Target, a bacterial putative restriction endonuclease domain-containing protein: MTAVALNVRPLELTHELFTALCRSNPDLRLERSPRGELIVMAPAGSNSGRRNARLNHRLLDWADRDRTGVVFDSSTGFTLPNGAIRSPDAAWIRRERWQALSLEQQEGFAPLSPDFVIELRSASDDLNTLQLKMEEYLANGVQLGWLIDPQARRVEIYRPGHPVQRLENPALLSAELLPGWQLDVQEIFDLQ

Starting design, a 63-residue minibinder: MEELRKFLEKLLPGYPTEAWEEDGIINIYIGVHSNISPKSPEGRKEIERKIDELLQFLKKMMQ

Predicted structure:
């Protein structure tokens, strides 16, 4: 999937304009860069959609038992401290942080960074672009990020203050932030 | 790329536009119209409509 960066800075891409464009184009994935660019991505291909659905189901299934946070899928946009509006493929936010928002903030592009994000690379996504996005998440307060690359059968783990950890063809993923959750990554890599 | 540039010229007469590819991303710049203020309500509505048309074109191009 090819991304398009549309620079509309002379018009100032406000929250209001961005929201209007999202409403008028519900079948496009739209983001706003920290520089105010409109980022346009085509809908995910069918296999990316299948992987995303399984991933979000596994995360939500764990989160419903653990009960310490709230899960969001790829349709959710978050306003980061740097001004970007990003939609990770999966996100998890500690319940107390989510509950501290007003109802209005919860209904819009919530003004906080998730505690945990996952980006799932589609066949058309540029790896370097996703890696830069993962670094942006960390710089904006995300505590843990997974970049899952099914084509390369690789996972990259992003944590503040640590070098990126690269795992080749891993079987299981876990983290202290997500106690009791073990993701079977082979289920994400291998569609049956 | 030439199809995109032709589309931009047709869609946005009077607007400076540029299109280029860098690091796997298609970049599009839309500047200020020579005769339409970007600050006026009419100018904002005009460019919003044009961006919607551009997004529909991009959707088809990206399929």
């Amino acid at each position: 999937m090819t991304a398009v960066a549309l620079n509309v800075r002379p018009l100032e891409l406000t929250h209001e304009l961005f929201t209007a464009l999202c409403r008028s184009n519900p079948d496009l994935r739209l983001e706003r860069s920290p520089r105010g660019e409109l980022i346009v991505m085509a809908p995910a291909g069918s296999n990316s959609g299948r992987r995303n659905a399984r991933l979000n189901h596994r995360l939500l299934d764990w989160a419903d038992r653990d009960r310490t946070g709230v899960v969001f899928d790829s349709s959710t946009g978050f306003t980061l401290p740097n001004g970007a509006i990003r939609s990770p493929d999966a996100a998890w936010i500690r319940r107390e942080r989510w509950q501290a928002l007003s109802l209005e903030q919860q209904e819009g592009f919530a003004p906080l960074s998730p505690d945990f994000v996952i980006e799932l690379r589609s066949a058309s996504d540029d790896l370097n672009t996703l890696q830069l996005k993962m670094e942006e998440y960390l710089a904006n307060g995300v505590q843990l990020g997974w970049l899952i690359d099914p084509q390369a059968r690789r996972v990259e783990i992003y944590r503040p203050g640590h070098p990126v950890q690269r795992l080749e063809n891993p079987a299981l993923l876990s983290a202290e932030l997500l106690p009791g959750w073990q993701l079977d990554v082979q289920e994400i890599f291998d569609l049956q | 790329m030439e199809e995109l540039r032709k589309f931009l010229e047709k869609l946005l007469p009077g607007y400076p536009t540029e299109a280029w590819e860098e690091d796997g991303i298609i970049n599009i710049y839309i500047g200020v119209h020579s005769n339409i203020s970007p600050k006026s309500p009419e100018g904002r509505k005009e460019i919003e409509r044009k961006i919607d048309e551009l997004l529909q074109f991009l959707k088809k191009m990206m399929q």

The site has two parts. The binder's second strand pairs with the target strand running from Ala3 to Asn7, while its second helix lies across target Leu11, Leu17, Leu21, Leu28 and Val40, beside polar Asn25 and Asp27. Every structure and change in binding here is computed, not measured. Each round edits the best design so far, called the reference.

Binder Asn27, on the pairing strand, grazes target Ala5. Is binding impaired by N27Q?

Prediction: Not at all; it's enhanced. Gln27 brushes target Glu37 as well as Ala5. Its longer reach may help, though such faint contacts explain little. N27Q joins the reference.

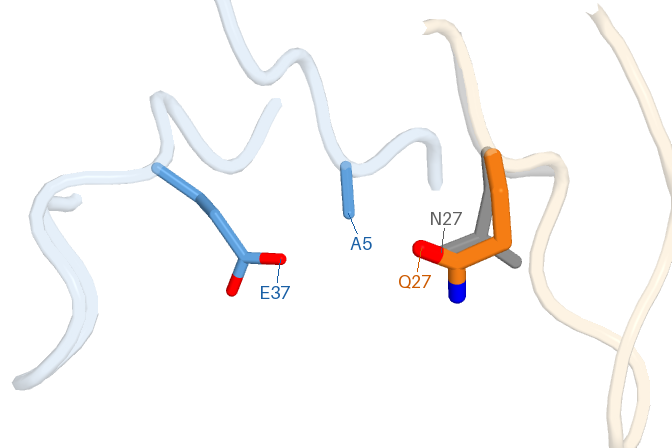
N27Q beside target Ala5 and Glu37, with the old side chain gray, the new one orange and target residues blue. Here and below, any dashes link polar atoms that lie close in one sampled model; the text counts only contacts that most of the models share.

Binder Ile28 rests on target Val4 and Leu6 and makes backbone hydrogen bonds to Ala5 and Asn7. Binder Leu55, on the second helix, meets target Asn25, Leu28, Leu38 and Val40. Does I28P+L55I help or hurt?

Prediction: Hurts badly, and no reliable bound structure emerges. Proline lacks the backbone NH that strand pairing needs, making it the likelier cause, although Ile55 may contribute.

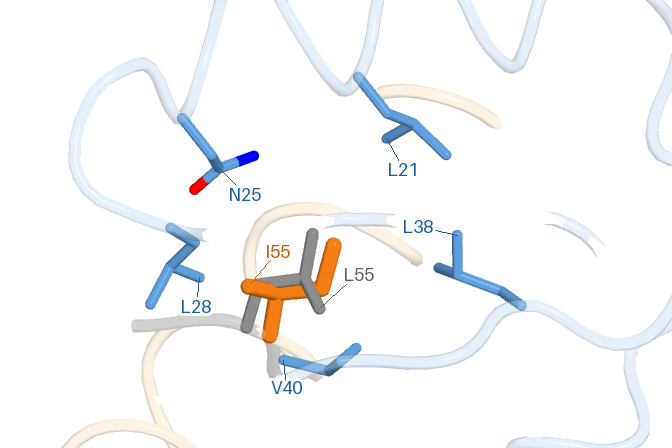
L55I among target Leu21, Asn25, Leu28, Leu38 and Val40.

Binder Gly24, in a loop, skims target Thr2, while binder Ile28 holds the target strand. Is it true that G24F+I28D would leave binding unaffected?

Prediction: No, binding would drop sharply. The binder cannot be placed with confidence. Burying a charge against target Val4 and Leu6 is probably costly, though losing the flexible glycine could matter too.

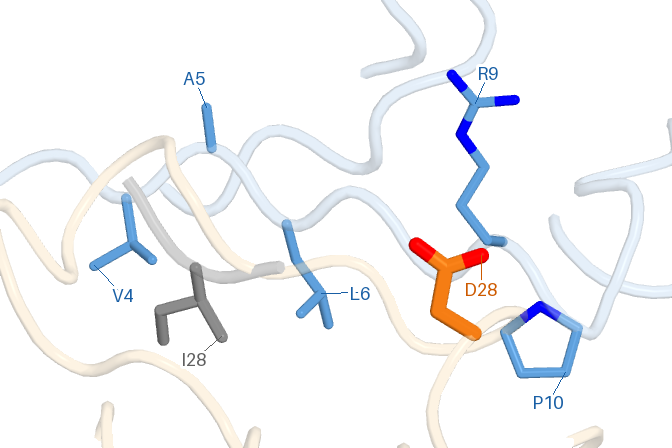
I28D near target Val4, Ala5 and Leu6.

Binder Glu9, on the first helix, has no lasting target contact; binder Asp52, on the second, hydrogen-bonds to target Asn25. Is it correct to say that E9K+D52N outperforms the reference?

Prediction: It does, and both edits carry forward. Asn52 keeps the hydrogen bond, and Lys9 finds no steady partner. Both make the binder less negative, which may suit a site containing acidic target Asp27, but their effects cannot be separated.

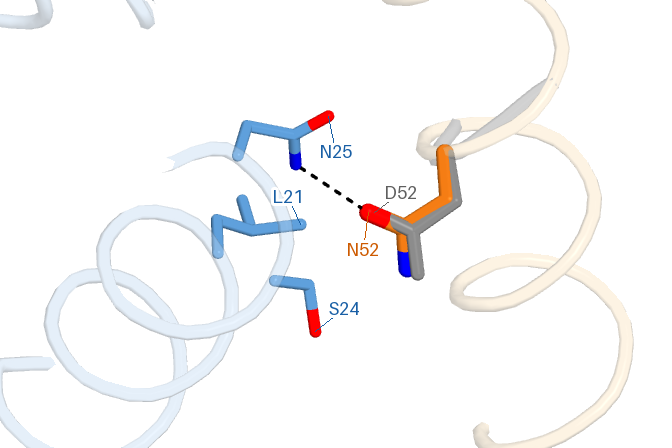
D52N beside target Leu21, Ser24 and Asn25.

Binder Ile28 lies against target Val4 and Leu6. Further along the strand, binder Ile30 touches target Leu6 and Val8 and pairs with the backbone of Asn7 and Arg9. Verdict on I28L+I30V?

Prediction: Detrimental. Leu28 keeps the same partners, whereas Val30 loses target Leu6 and the Arg9 bond. The smaller valine may fit more loosely, or leucine may support a strand less well than beta-branched isoleucine.

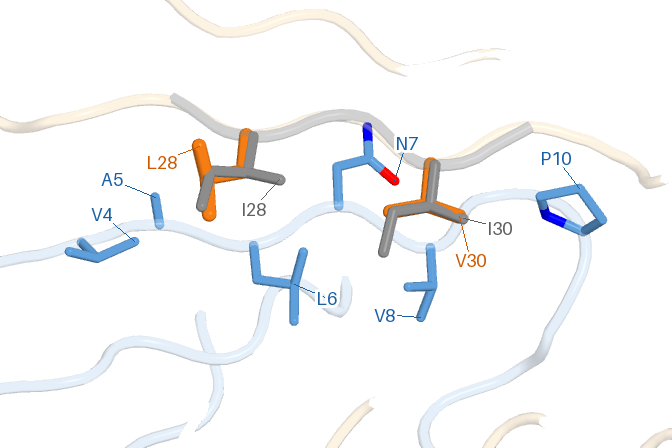
I28L+I30V along target Val4 through Val8.

Binder Thr17, on the first strand, has no steady target partner, and binder Val32, in a loop, lightly touches target Arg9 and Pro10. Does T17F+V32G tend to improve or spoil binding?

Prediction: It seems to do neither, so the reference stands. Phe17 remains unengaged and Gly32 grazes target Pro10 and Leu11, suggesting that neither side chain contributes much.

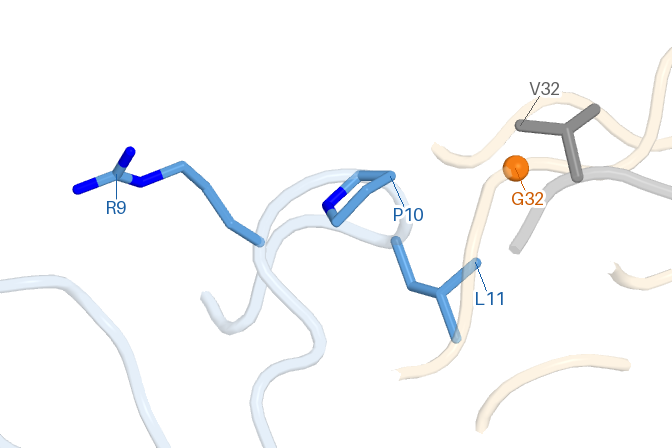
V32G near target Arg9, Pro10 and Leu11.

Binder Val32 skims target Arg9 and Pro10, and binder Asn52 hydrogen-bonds to target Asn25. Is binding impaired by V32G+N52T?

Prediction: Yes, severely. Gly32 brushes target Pro10, while Thr52 loses the hydrogen bond and only grazes target Leu21, Ser24 and Asn25. Since V32G is tolerated alongside T17F, suspicion falls on threonine, which has a shorter reach than aspartate or asparagine.

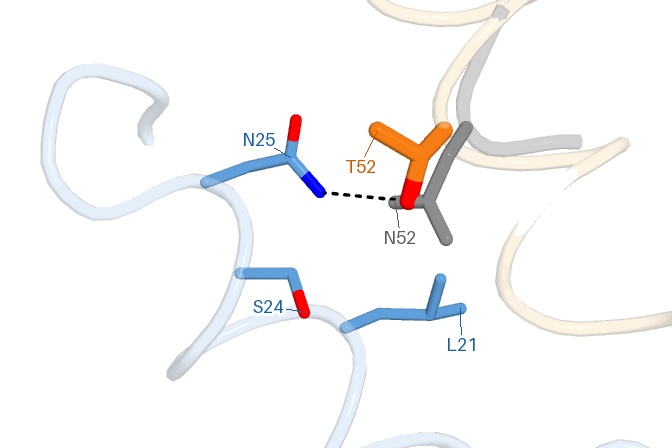
N52T beside target Leu21, Ser24 and Asn25.

On the pairing strand, binder Ile25 touches target Val4, and binder Ile30 touches target Leu6 and Val8. Does I25L+I30V help or hurt?

Prediction: Hurts. Leu25 shifts to target Ala3, Val30 retains only its backbone bonds, and binder Tyr29 slips off target Asn7. A new backbone bond from binder Val32 to target Arg9 apparently cannot repay the lost packing.

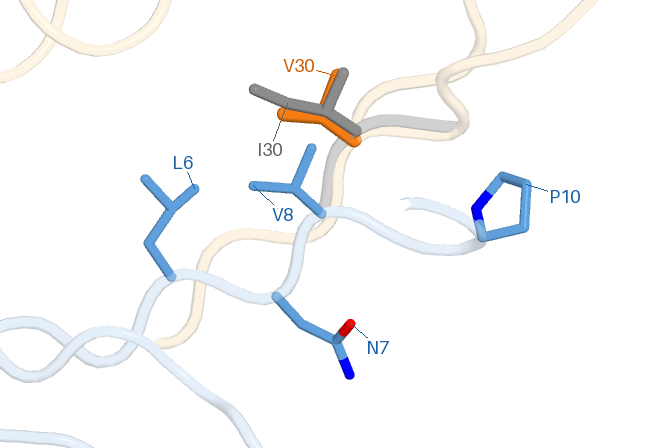
I30V beside target Leu6, Asn7, Val8 and Pro10.

Binder Pro38, in a loop, rests on target Pro10. Is it true that P38W would leave binding unaffected?

Prediction: No, binding would drop. Trp38 reaches both Pro10 and Leu11 of the target, so the contacts do not explain the loss. Perhaps proline's rigidity shapes the loop.

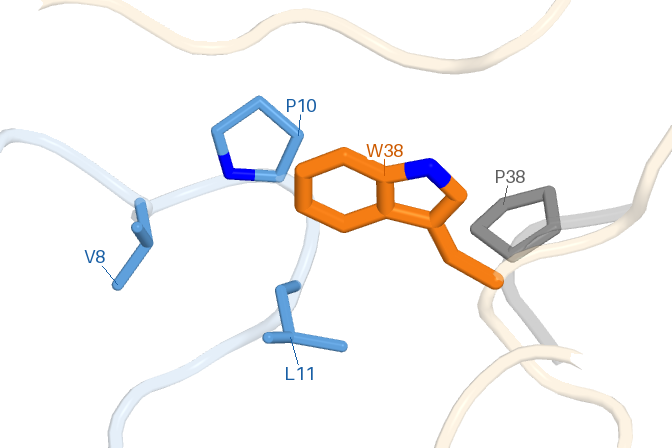
P38W near target Val8, Pro10 and Leu11.

Binder Ile26 touches target Met1 and Val4 and pairs with Ala3 and Ala5; binder Ile30 lies against target Leu6 and Val8. Is it correct to say that I26S+I30V outperforms the reference?

Prediction: No; performance is on par, and neither edit is kept. Ser26 retains its partners, and Val30 keeps its backbone bonds and target Val8. Position 26 probably works mainly through its backbone.

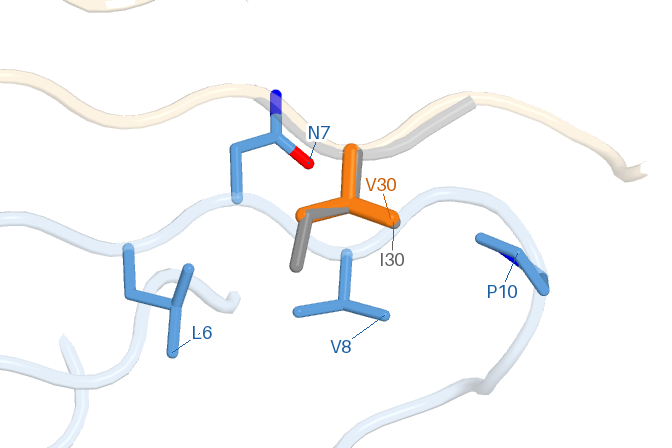
I30V with target Leu6, Asn7, Val8 and Pro10.

Binder Gly31, just past the pairing strand, scarcely reaches target Arg9 and Pro10. Verdict on G31W?

Prediction: Neutral, so glycine stays. Trp31 leans on target Arg9, binder Val32 bonds to that residue's backbone, and binder Ile25 gains target Ala3. However, binder Ile47 loses target Leu11, so gains and losses may cancel.

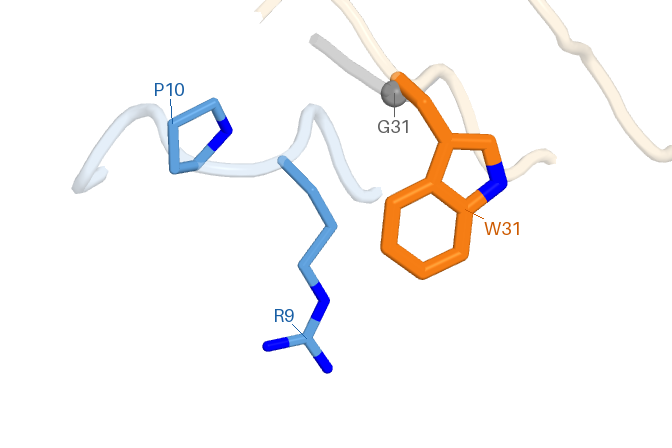
G31W beside target Arg9 and Pro10.

Binder Tyr15, in a loop, brushes target Pro10, and binder Ile47, on the second helix, sits against target Leu11. Does Y15L+I47Y tend to improve or spoil binding?

Prediction: It tends to spoil it. Leu15 has no steady contact, while Tyr47 keeps target Leu11 and hydrogen-bonds to the backbone of Arg9. Binder Ile30 and Met62 lose target Val8 and Met1, respectively, so the larger ring may be displacing the binder, though Y15L could share the blame.

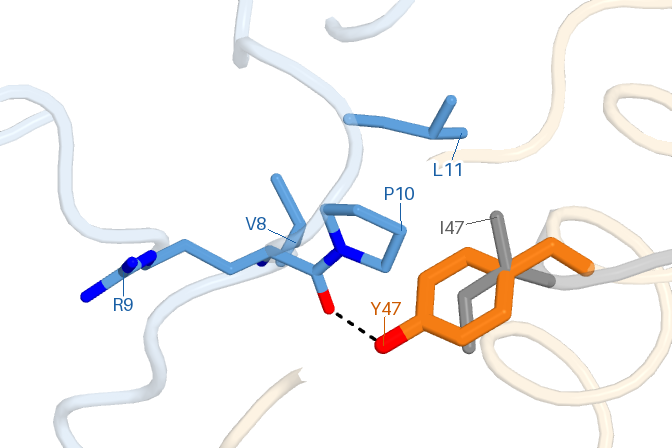
I47Y near target Val8 through Leu11.

On the binder's second helix, Arg44 touches target Leu11, while Lys59 lies against target Asp27 and Leu28 and forms a salt bridge with the aspartate. Is binding impaired by R44E+K59R?

Prediction: Yes, impaired. Arg59 preserves its contacts and binder Ile25 gains target Ala3, but Glu44 disengages. The charge reversal is the likelier cause, perhaps through repulsion from target Glu12.

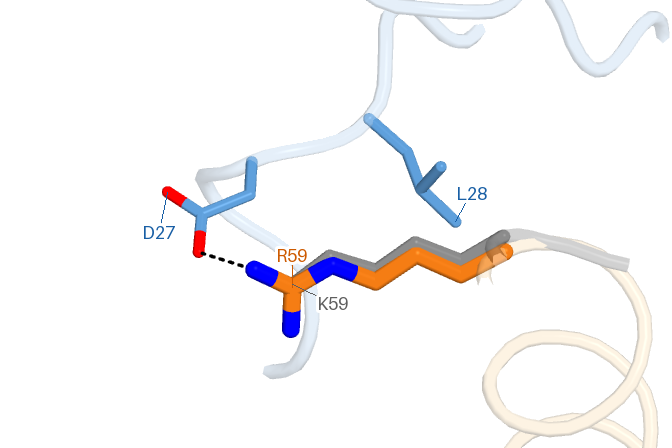
K59R beside target Asp27 and Leu28.

Binder Lys10, on the first helix, has no lasting target contact; binder Ile51, on the second, meets target Val8 and Leu21. Does K10E+I51L help or hurt?

Prediction: Helps, and both edits enter the reference. Leu51 keeps only target Leu21, which binder Leu55 now reaches too, and binder Lys39 gains a salt bridge to target Glu12. Leucine suits helices and may seat this one better, but K10E could also contribute.

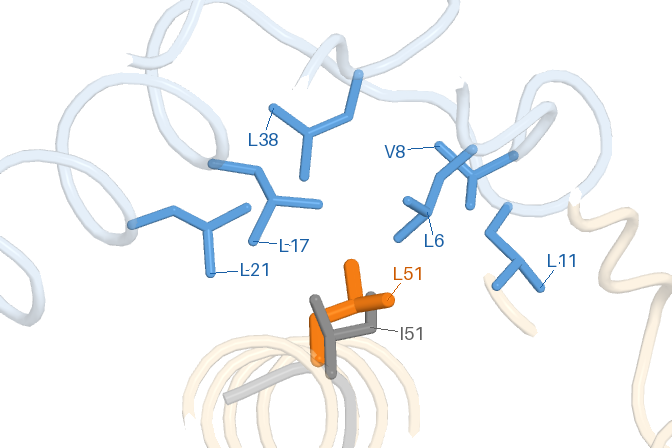
I51L among target Val8, Leu17, Leu21 and Leu38.

Binder Ile30 now touches target Val8 and Leu11 and pairs with Asn7. Binder Met62, at the second helix's end, covers target Met1, Val4, Val40, Met41 and Ala42. Is it true that I30V+M62L would leave binding unaffected?

Prediction: Yes, essentially unaffected, and the reference stands. Val30 keeps its partners, while Leu62 gives up both target methionines. Covering target Val4, Val40 and Ala42 may be enough.

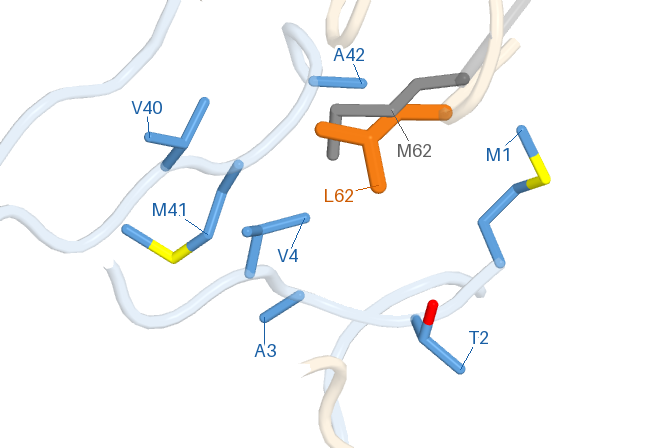
M62L among target Met1, Val4, Val40, Met41 and Ala42.

The top-ranked design carries E9K+K10E+N27Q+I51L+D52N, has a confidently modelled interface, and is predicted to bind far better than the start: MEELRKFLKELLPGYPTEAWEEDGIIQIYIGVHSNISPKSPEGRKEIERKLNELLQFLKKMMQ

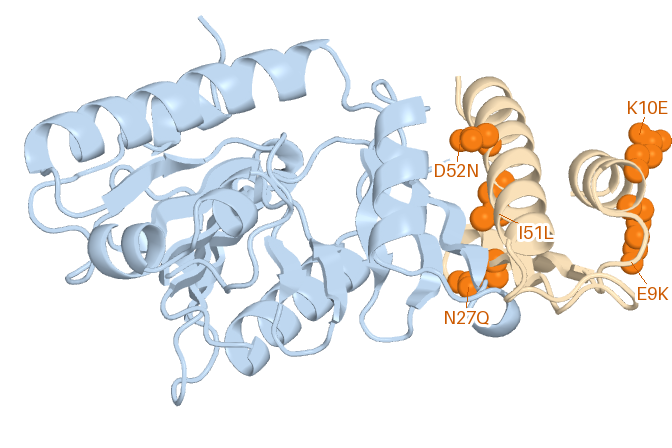
The whole complex, with the target pale blue, the binder pale orange and side chains that differ from the start as orange spheres.

What, then, does this target want? The predictions favor a binder strand whose positions 26, 28 and 30 pair with the backbone of target Ala3, Ala5 and Asn7. Isoleucine is preferred at binder position 28, covering target Val4 and Leu6. Position 26 tolerates serine, and variants with valine at 30 at best break even.

On the binder's second helix, they favor hydrophobic Ile47, Leu51 and Leu55 against the target's leucines, with methionine or leucine at 62. Polar partners line the rim: binder Asn52 for target Asn25, a positive side chain at 59 for target Asp27, and binder Arg44 and loop residue Lys39 near target Glu12.

They disfavor tryptophan at binder position 38 and, judging from paired edits, proline or aspartate at 28, glutamate at 44, tyrosine at 47 and threonine at 52. Extra contacts from a bulky side chain do not by themselves improve predicted binding.